The target is UPF0235 protein B7Y25_06790 from Pseudomonadota.

Target sequence: MTASFSSLFKKTTKGVTLRLKVSPRSRVSKITAIQDDEAPSTLDLFQEKILKVSLKEPPEKGRANAALLKLLSRTWKIPKTDLHLLTGETSSLKVLLIKGDPEDLQKTLEKWLAETSL

Starting nanobody, numbered sequentially along the chain: QVQLQESGGGLVQAGGSLRLSCAASGSDDSIDLAGWYRQAPGKQRELVAVINQGGTNYADSVKGRFTISRDNAKNTVYLQMDSLRPEDTAVYYCNARLEFNLFYRYWGQGTQVTVSS

This is the structural model for those sequences.
């Protein structure tokens, strides 16, 4: 059973956010898993997930970050200009904002979740 | 700099009520997930209540007596504590995560709640 929308994605006034864990210098560039969040959580009576992504590109000079946004743009069919790294520019743990109407984005991302084999 | 400020603690007789507040300041960012923890002397800090955009949850020891709520316009989370008991005596701490910084949790400094018999 695929993860629910609310376990991975959060609606905000600017769109939708999610947490990513990125592995650069991998053999292939792809979304590899939707995984239980292992970061410390002192508030978790709520089960939250993180999206794991591998990228072929190295992390230096922003190359992995650029490849990340390109991959996600193609995956979700959302313009790259609507994808913004809010935190974690130099970290494997990143927060991504998908700008747009949260309800429209929810429909798009729910469709992707239903179709993905993750 | 983001700061969480708790208020509303004090001394109350058993059976009484208190309302704690936790206001986030120092950023335009909104609370995404917040909760109340408490720590009695000699005990580990324990979760009391949490709230996110979809709902609330409570520790079994406080269900039916405590209510967590939020006011988004004030960026503030509340804990209404009713039917207080001496064993509710503790320092109460607010903890929050903001919408645009999902890997970081802020803590307040704590507010003392003392319930006398």
């Amino acid at each position: 059973m695929t993860a629910s929308f609310s376990s991975l994605f959060k609606k905000t006034t600017k769109g939708v956010t999610l947490r990513l864990k990125v592995s650069p210098r991998s053999r292939v560039s792809k979304i590899t898993a939707i995984q239980d969040d292992e970061a410390p959580s002192t508030l978790d009576l709520f089960q939250e997930k993180i999206l794991k992504v591998s990228l072929k590109e190295p992390p230096e000079k922003g190359r992995a970050n650029a490849a990340l946004l390109k991959l996600l743009s193609r995956t979700w069919k959302i313009p790259k200009t609507d994808l913004h790294l809010l935190t974690g520019e130099t970290s494997s743990l990143k927060v991504l904002l998908i700008k747009g109407d949260p309800e429209d984005l929810q429909k798009t991302l729910e469709k992707w979740l239903a179709e993905t084999s993750l | 700099q983001v700061q969480l400020q708790e208020s509303g603690g004090g001394l109350v007789q058993a059976g009484g009520s208190l309302r704690l507040s936790c206001a986030a300041s120092g950023s335009d960012d909104s609370i995404d997930l917040a909760g109340w923890y408490r720590q009695a002397p000699g005990k580990q800090r324990e979760l009391v209540a949490v709230i996110n955009q979809g709902g609330t949850n409570y520790a079994d020891s406080v269900k039916g007596r405590f209510t967590i709520s939020r006011d988004n316009a004030k960026n503030t989370v509340y804990l209404q504590m009713d039917s207080l008991r001496p064993e509710d005596t503790a320092v109460y701490y607010c903890n929050a995560r903001l919408e645009f910084n999902l890997f970081y949790r802020y803590w307040g400094q704590g507010t003392q709640v003392t319930v006398s018999s």

All structures and binding effects described here were predicted by computation, and none was measured.

## Step 1: Positions 32 and 57

Asp32Ile + Asn57His made predicted binding much weaker. In the starting nanobody, Asp32 of CDR1 lay near the like charge of the target's Glu48, and Asn57 of CDR2 rested on the target's Leu45. Removing that apparent repulsion might have helped, but the double mutant had no reliable binding pose, and neither mutation could be singled out.

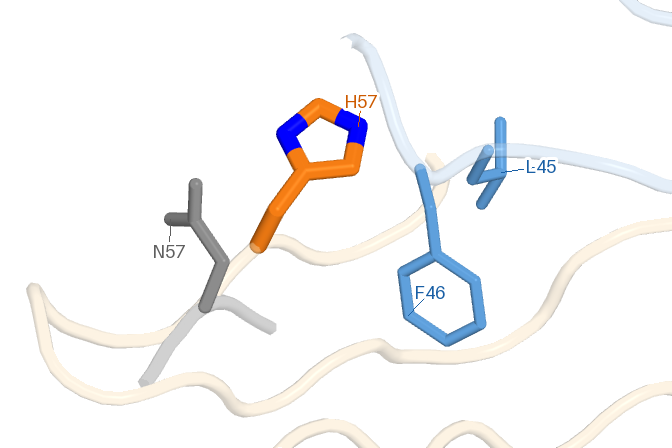
Asn57His beside the target's Leu45 and Phe46, with the old side chain gray, the new one orange and target residues blue. Here and below, any dashes link polar atoms that lie close in one sampled model; the text goes by what most predictions agree on, which may be fewer bonds.

## Step 2: Position 55

With Gly55Asp in CDR2, the modelled interface deteriorated. Glycine had only grazed the target's Phe46, whereas aspartate packed against it, and the binder's Asn52 gained a hydrogen bond to the target's Lys10. These gains did not explain the result. A carboxylate against a nonpolar ring, or the loss of glycine's flexibility, may have outweighed them.

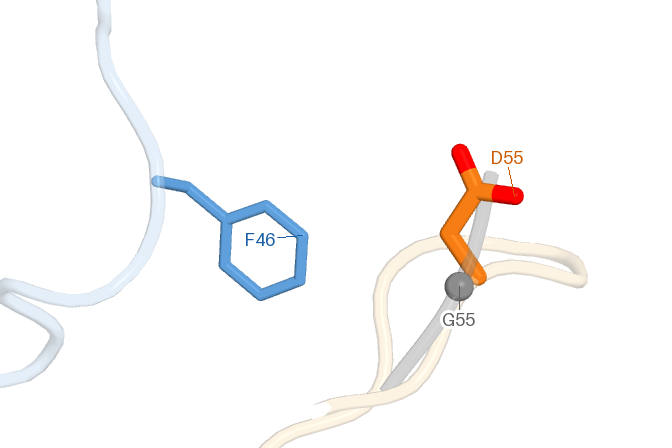
Gly55Asp beside the target's Phe46.

## Step 3: Position 99

Glu99Phe in CDR3 sharply weakened predicted binding. The glutamate had packed against the target's Thr12, in a loop of lysines and threonines. With phenylalanine, no dependable pose emerged, suggesting that a bulky, nonpolar ring suited this polar, positive stretch poorly.

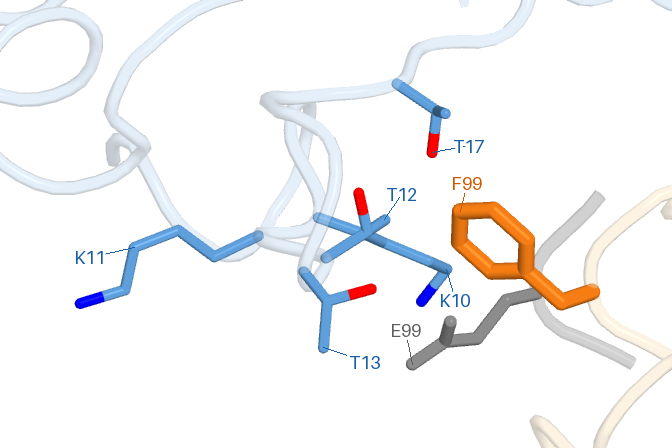
Glu99Phe with the target's Lys10, Lys11, Thr12, Thr13 and Thr17.

## Step 4: Position 54

Predicted binding was stronger with Gly54Asp, and this design became the incumbent. The CDR2 glycine had made no lasting contact with the target. Aspartate reached the target's helical Ser6 and formed a hydrogen bond, probably adding an anchor without sacrificing an existing one.

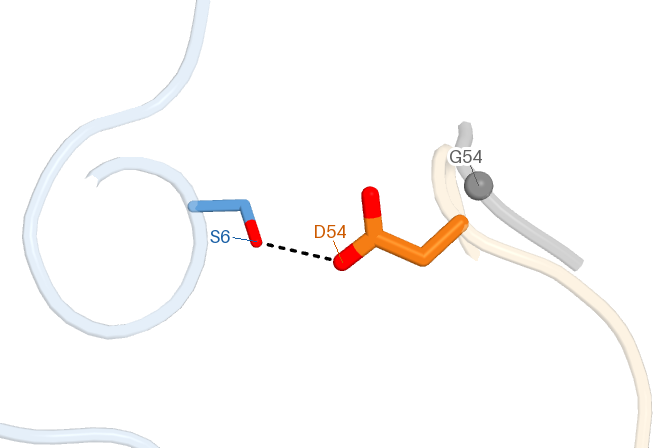
Gly54Asp beside the target's Ser6.

## Step 5: Positions 33 and 100

Leu33Tyr + Phe100Ser gave weaker predicted binding than the incumbent. In CDR1, Leu33 had packed on the target's Leu43 and Phe46, but tyrosine merely brushed Ser41 and Thr42. In CDR3, Phe100 had covered the target's Thr12, Lys14, Thr17 and Leu86, while serine only skimmed Leu86 and Thr87. New packing of the binder's Asn101 on the target's Thr87 apparently could not offset losses at both sites.

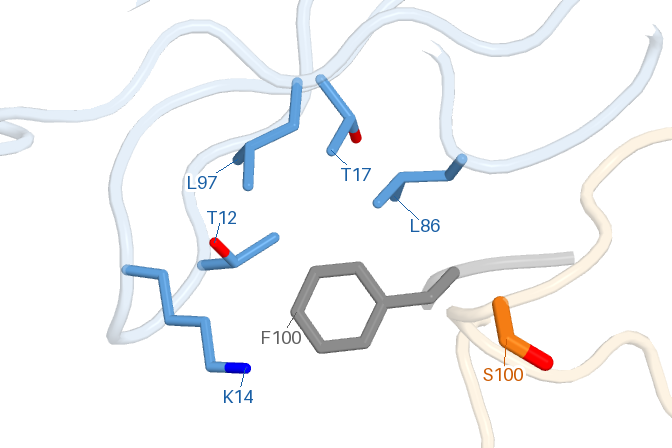
Phe100Ser with the target's Thr12, Lys14, Thr17, Leu86 and Leu97.

## Step 6: Position 103

The modelled interface deteriorated severely with Phe103Glu. This CDR3 ring had lain against the target's Arg19, Ile50, Leu93, Lys94 and Val95, and glutamate left no credible pose. Despite its positive residues, the patch seemed to need a nonpolar partner, as the long stems of arginine and lysine can themselves serve as packing surfaces.

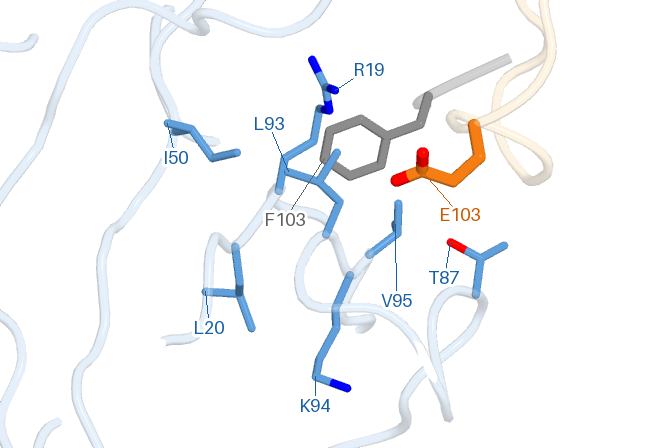
Phe103Glu with target residues including Arg19, Ile50, Leu93, Lys94 and Val95.

## Step 7: Positions 32 and 55

Asp32Thr + Gly55Asp left predicted binding far weaker. The mutations removed a negative charge near the target's Glu48 and added one where glycine had grazed the target's Phe46, and the complex could no longer be modelled with confidence. Gly55Asp had already been unfavorable alone. Both designs lacking Asp32 had lost their pose, hinting at its importance, although each carried another mutation.

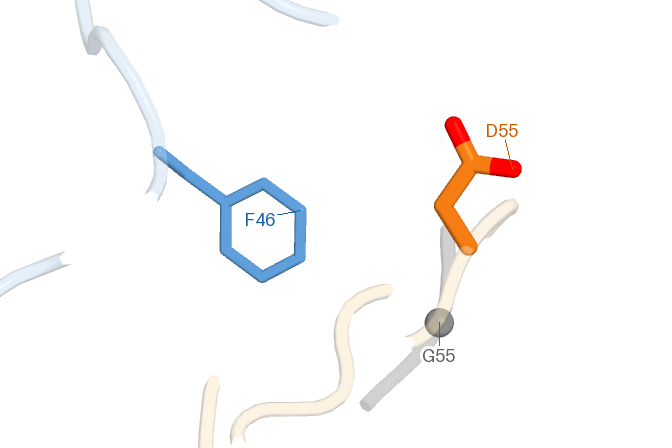
Gly55Asp next to the target's Phe46.

## Step 8: Position 97

Arg97Phe in CDR3 caused a large drop in predicted binding. Arginine had formed a salt bridge with the target's Glu48 while lying near its positive Lys10 and Arg19. Phenylalanine removed attraction and repulsion together, and no reliable pose remained. The salt bridge was probably worth more than the like charges cost.

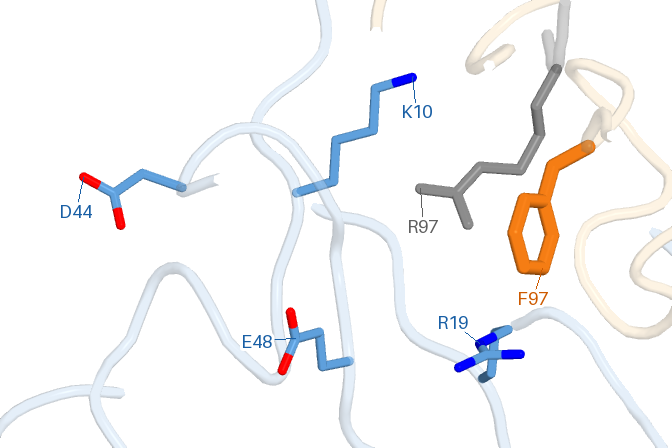
Arg97Phe with the target's Lys10, Arg19, Asp44 and Glu48.

## Step 9: Positions 57 and 100

With Asn57Lys + Phe100Tyr, the modelled interface improved, and both were carried forward. Lys57 kept the packing on the target's Leu45, extended it to Phe46 and hydrogen-bonded to the Leu45 backbone. Tyr100 preserved the ring's contacts and added hydrogen bonds to the target's Thr12 and the backbone of Lys14. Each combined packing with new polar bonding, so either or both could have been responsible.

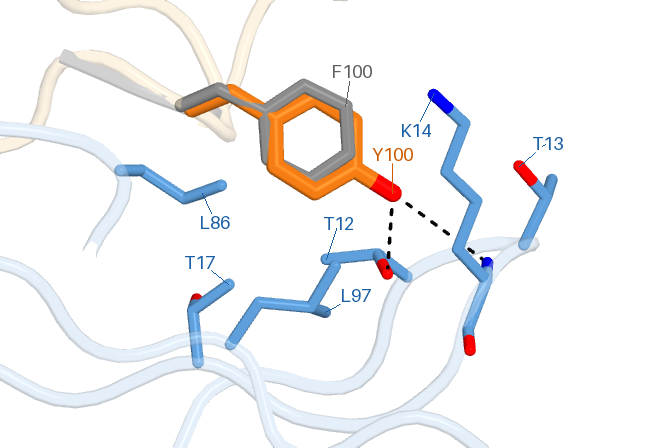
Phe100Tyr with target residues including Thr12, Lys14, Thr17 and Leu86.

## Step 10: Position 30

Ser30Arg in CDR1 strengthened predicted binding and joined the incumbent. Serine had made no persistent contact, and arginine only just reached the target's Thr13. The binder's Leu33 and Tyr37 gained packing on the target's Leu43 and Thr42, respectively, while its Arg105 lost a salt bridge to the target's Asp44. These mixed shifts offered no clear explanation.

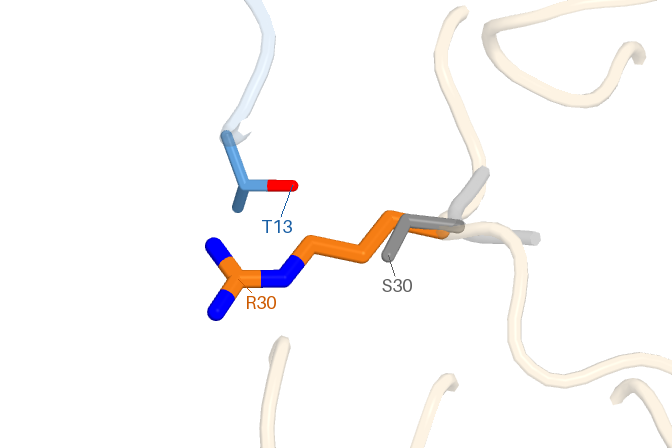
Ser30Arg beside the target's Thr13.

## Step 11: Position 103

Predicted binding was weaker with Phe103Val. Of the broad target patch under the phenylalanine, valine reached only Leu93. The binder's Leu102 gained packing on the target's Thr17, but framework Tyr37 lost its packing on the target's Thr42. Valine did less harm than glutamate had, suggesting that both nonpolar character and size mattered here.

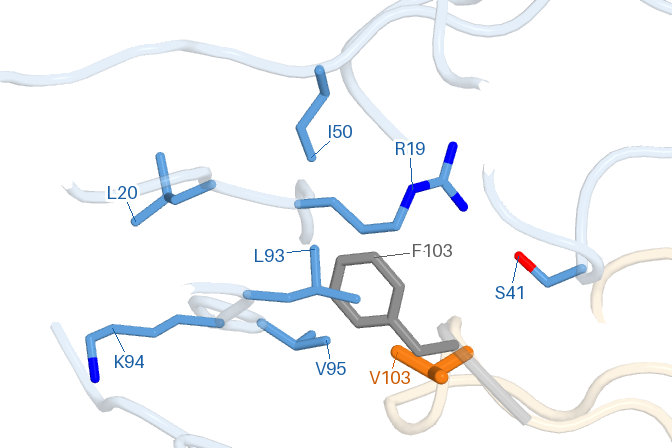
Phe103Val with target residues including Arg19, Leu93, Lys94 and Val95.

## Step 12: Position 104

Tyr104Glu in CDR3 left predicted binding essentially unchanged and was not kept. Neither side chain made lasting contact with the target, which probably explained the tolerance of so different a residue. The binder's Tyr37 lost its packing on the target's Thr42 without evident cost.

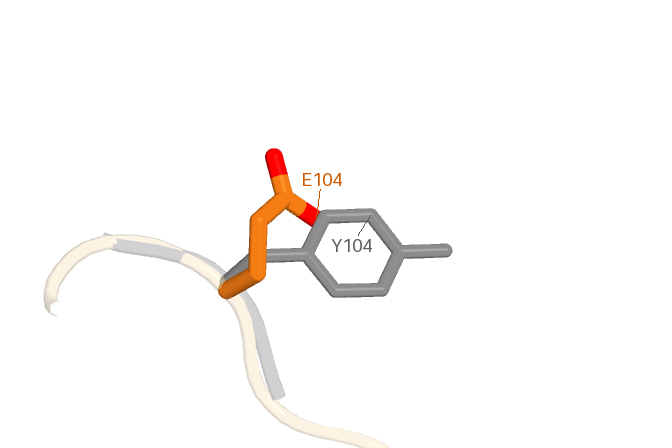
Tyr104Glu, with no target residue near enough to draw.

## Step 13: Positions 34 and 104

The modelled interface held about level with Ala34Ser + Tyr104Glu, so the incumbent stood. Ala34 of CDR1 had lightly touched the target's Leu43, whereas serine had no consistent contact. Position 104 again stayed clear of the target, leaving little to gain or lose at either site.

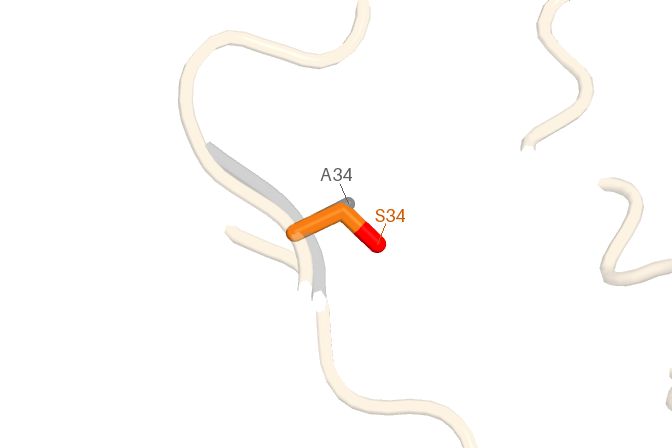
Ala34Ser, with no target residue near enough to draw.

## Step 14: Positions 33 and 102

Leu33Lys + Leu102Gly greatly weakened predicted binding. Lys33 exchanged packing on the target's Leu43 and Phe46 for a salt bridge with Asp44. In CDR3, Leu102 had packed on the target's Leu18, Arg19 and Val95, but glycine scarcely reached the latter two. The binder's Tyr100 also lost its hold on the target's Lys14. The new salt bridge apparently could not repay these combined losses.

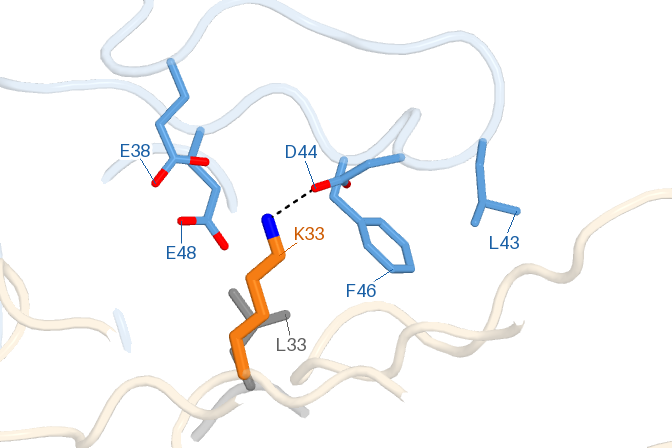
Leu33Lys with the target's Glu38, Leu43, Asp44, Phe46 and Glu48.

## Step 15: Positions 55 and 100

Under Gly55Ser + Tyr100Asn, the modelled interface deteriorated badly. Ser55 packed on the target's Phe46, but Asn100 retained only the target's Leu86 and lost the tyrosine's hydrogen bonds. The binder's Asp54 also lost its bond to the target's Ser6, and Leu102 its packing on the target's Leu18. Losing the ring was a plausible cause, though position 55 had also proved sensitive.

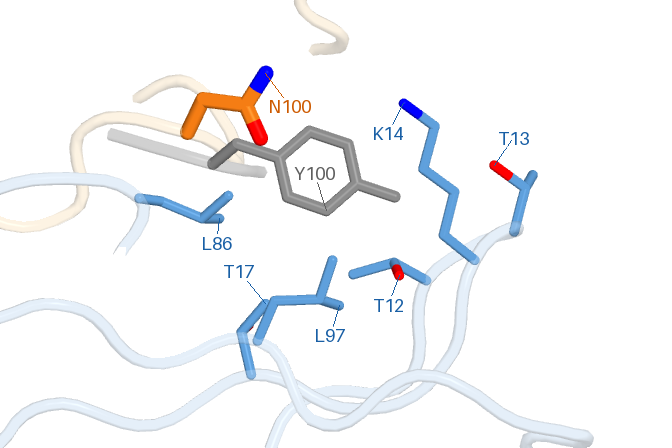
Tyr100Asn with target residues including Thr12, Lys14, Thr17 and Leu86.

## Step 16: Position 34

Ala34Ser alone made no appreciable difference to predicted binding and was not retained. Serine, similar in size to alanine, brushed the target's Leu43 just as lightly. The binder's Arg105 regained its salt bridge to the target's Asp44 with no evident benefit.

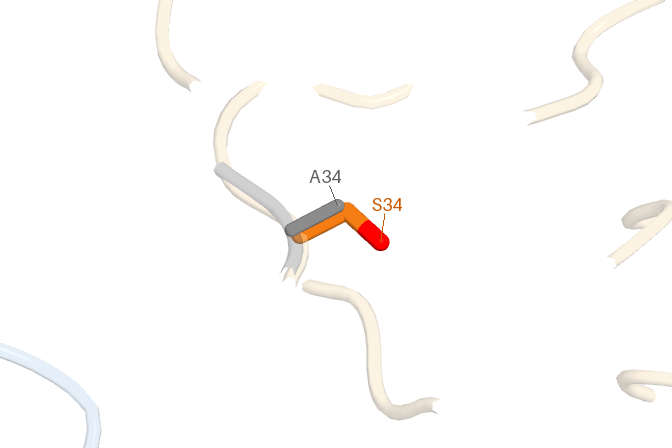
Ala34Ser, with no target residue close enough to be shown.

## Step 17: Positions 33 and 34

Leu33Asp + Ala34Ser produced stronger predicted binding and gave a new incumbent. Asp33 gave up the target's Phe46 and lay near the like charge of Glu48, but still packed on Leu43 and formed a salt bridge with Lys10. Ser34 still only grazed the target's Leu43. The binder's Asp32 now also packed and paired with that lysine, and its Tyr37 traded packing on the target's Thr42 for a hydrogen bond to Asp44. Its Leu102 lost contact with the target's Leu18.

Because Ala34Ser alone had been neutral, Leu33Asp was the likely driver, probably by helping to surround the target's Lys10 with negative charge.

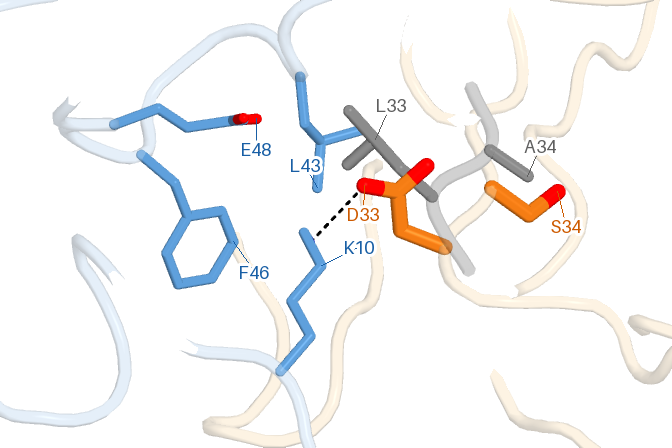
Leu33Asp + Ala34Ser with the target's Lys10, Leu43, Phe46 and Glu48.

## Step 18: Position 52

Predicted binding became much weaker with Asn52Leu in CDR2. Asparagine had packed on the target's Leu43 and Phe46, while leucine kept only Phe46. The binder's Tyr37 gained packing on the target's Asp44, but Val50 lost the target's Leu45, and Glu99 lost its hydrogen bonds to the target's Thr13. These scattered changes suggested that leucine, although more hydrophobic, disturbed how the nanobody was seated.

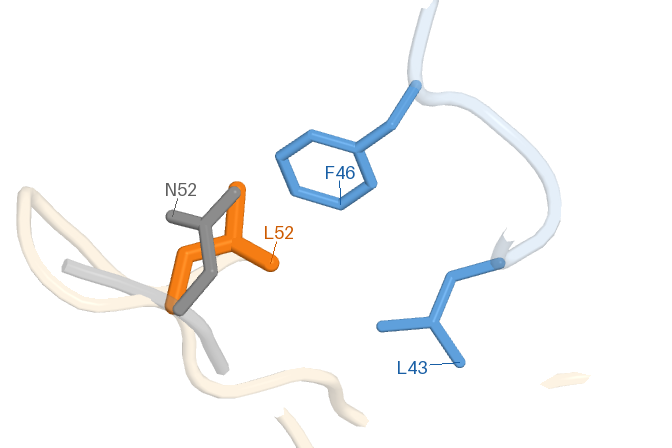
Asn52Leu beside the target's Leu43 and Phe46.

## Step 19: Positions 102 and 103

Leu102Tyr + Phe103Leu made the modelled interface deteriorate, and the incumbent stayed. Tyr102 kept leucine's contacts with the target's Lys10, Arg19, Ser41 and Val95, adding packing and a hydrogen bond at Thr17. Leu103 held the target's Leu93 and Val95 but lost Arg19, Glu89 and Lys94. The binder's Glu99 also lost its bond to the target's Thr13 backbone. Reduced coverage at 103 fitted the earlier valine result, although the two mutations were not separated.

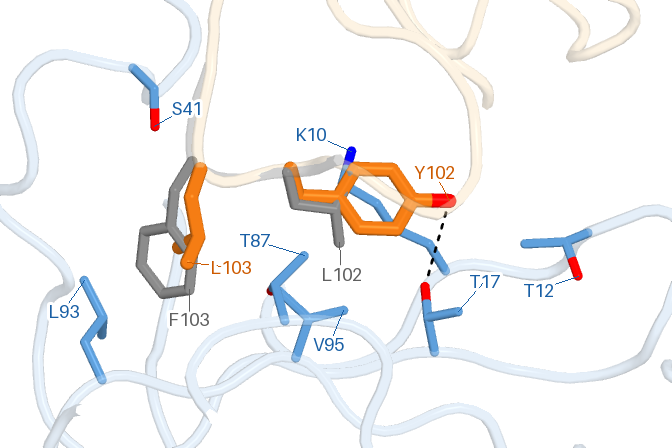
Leu102Tyr + Phe103Leu with target residues including Lys10, Thr17, Ser41, Leu93 and Val95.

## What the predictions favor

The best design came from step 17 and carried Ser30Arg + Leu33Asp + Ala34Ser + Gly54Asp + Asn57Lys + Phe100Tyr. Its complex was modelled with confidence, and its predicted binding was far stronger than that of the starting nanobody.

Final sequence: QVQLQESGGGLVQAGGSLRLSCAASGSDDRIDDSGWYRQAPGKQRELVAVINQDGTKYADSVKGRFTISRDNAKNTVYLQMDSLRPEDTAVYYCNARLEYNLFYRYWGQGTQVTVSS

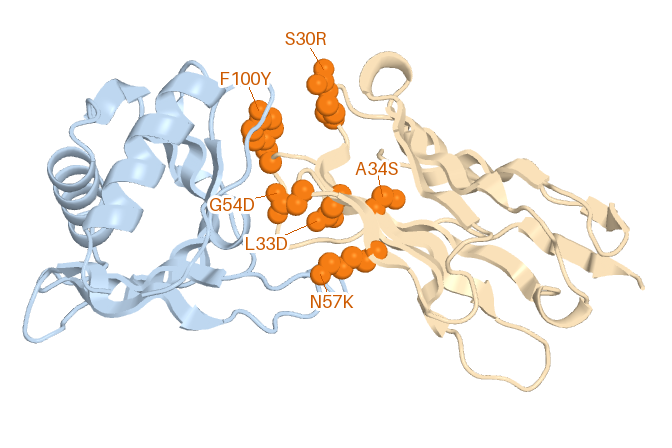
The final complex, with the target pale blue, the binder pale orange and side chains that differ from the start as orange spheres.

In CDR3, the predictions favored large packing residues: Phe103 on the target's Arg19, Leu93, Lys94 and Val95, Leu102 alongside it, and an aromatic ring at 100, with tyrosine adding hydrogen bonds to the target's Thr12 and Lys14. The binder's Val50, Asn52 and Lys57 covered the target's loop from Leu43 to Phe46.

Around this packing, they favored polar groups with specific partners: Asp32 and Asp33 for the target's Lys10, Asp54 for its Ser6, Arg97 for its Glu48 and Glu99 for its Thr13. Arg30 helped for unclear reasons, while positions 34 and 104 tolerated the substitutions tried.

The predictions argued against smaller or charged residues at 103, small polar ones at 100, replacement of Gly55, and hydrophobic substitutes for Asn52, Arg97 or Glu99. Some of these came only in pairs of mutations, but a nearby like charge alone was a poor reason to remove a residue.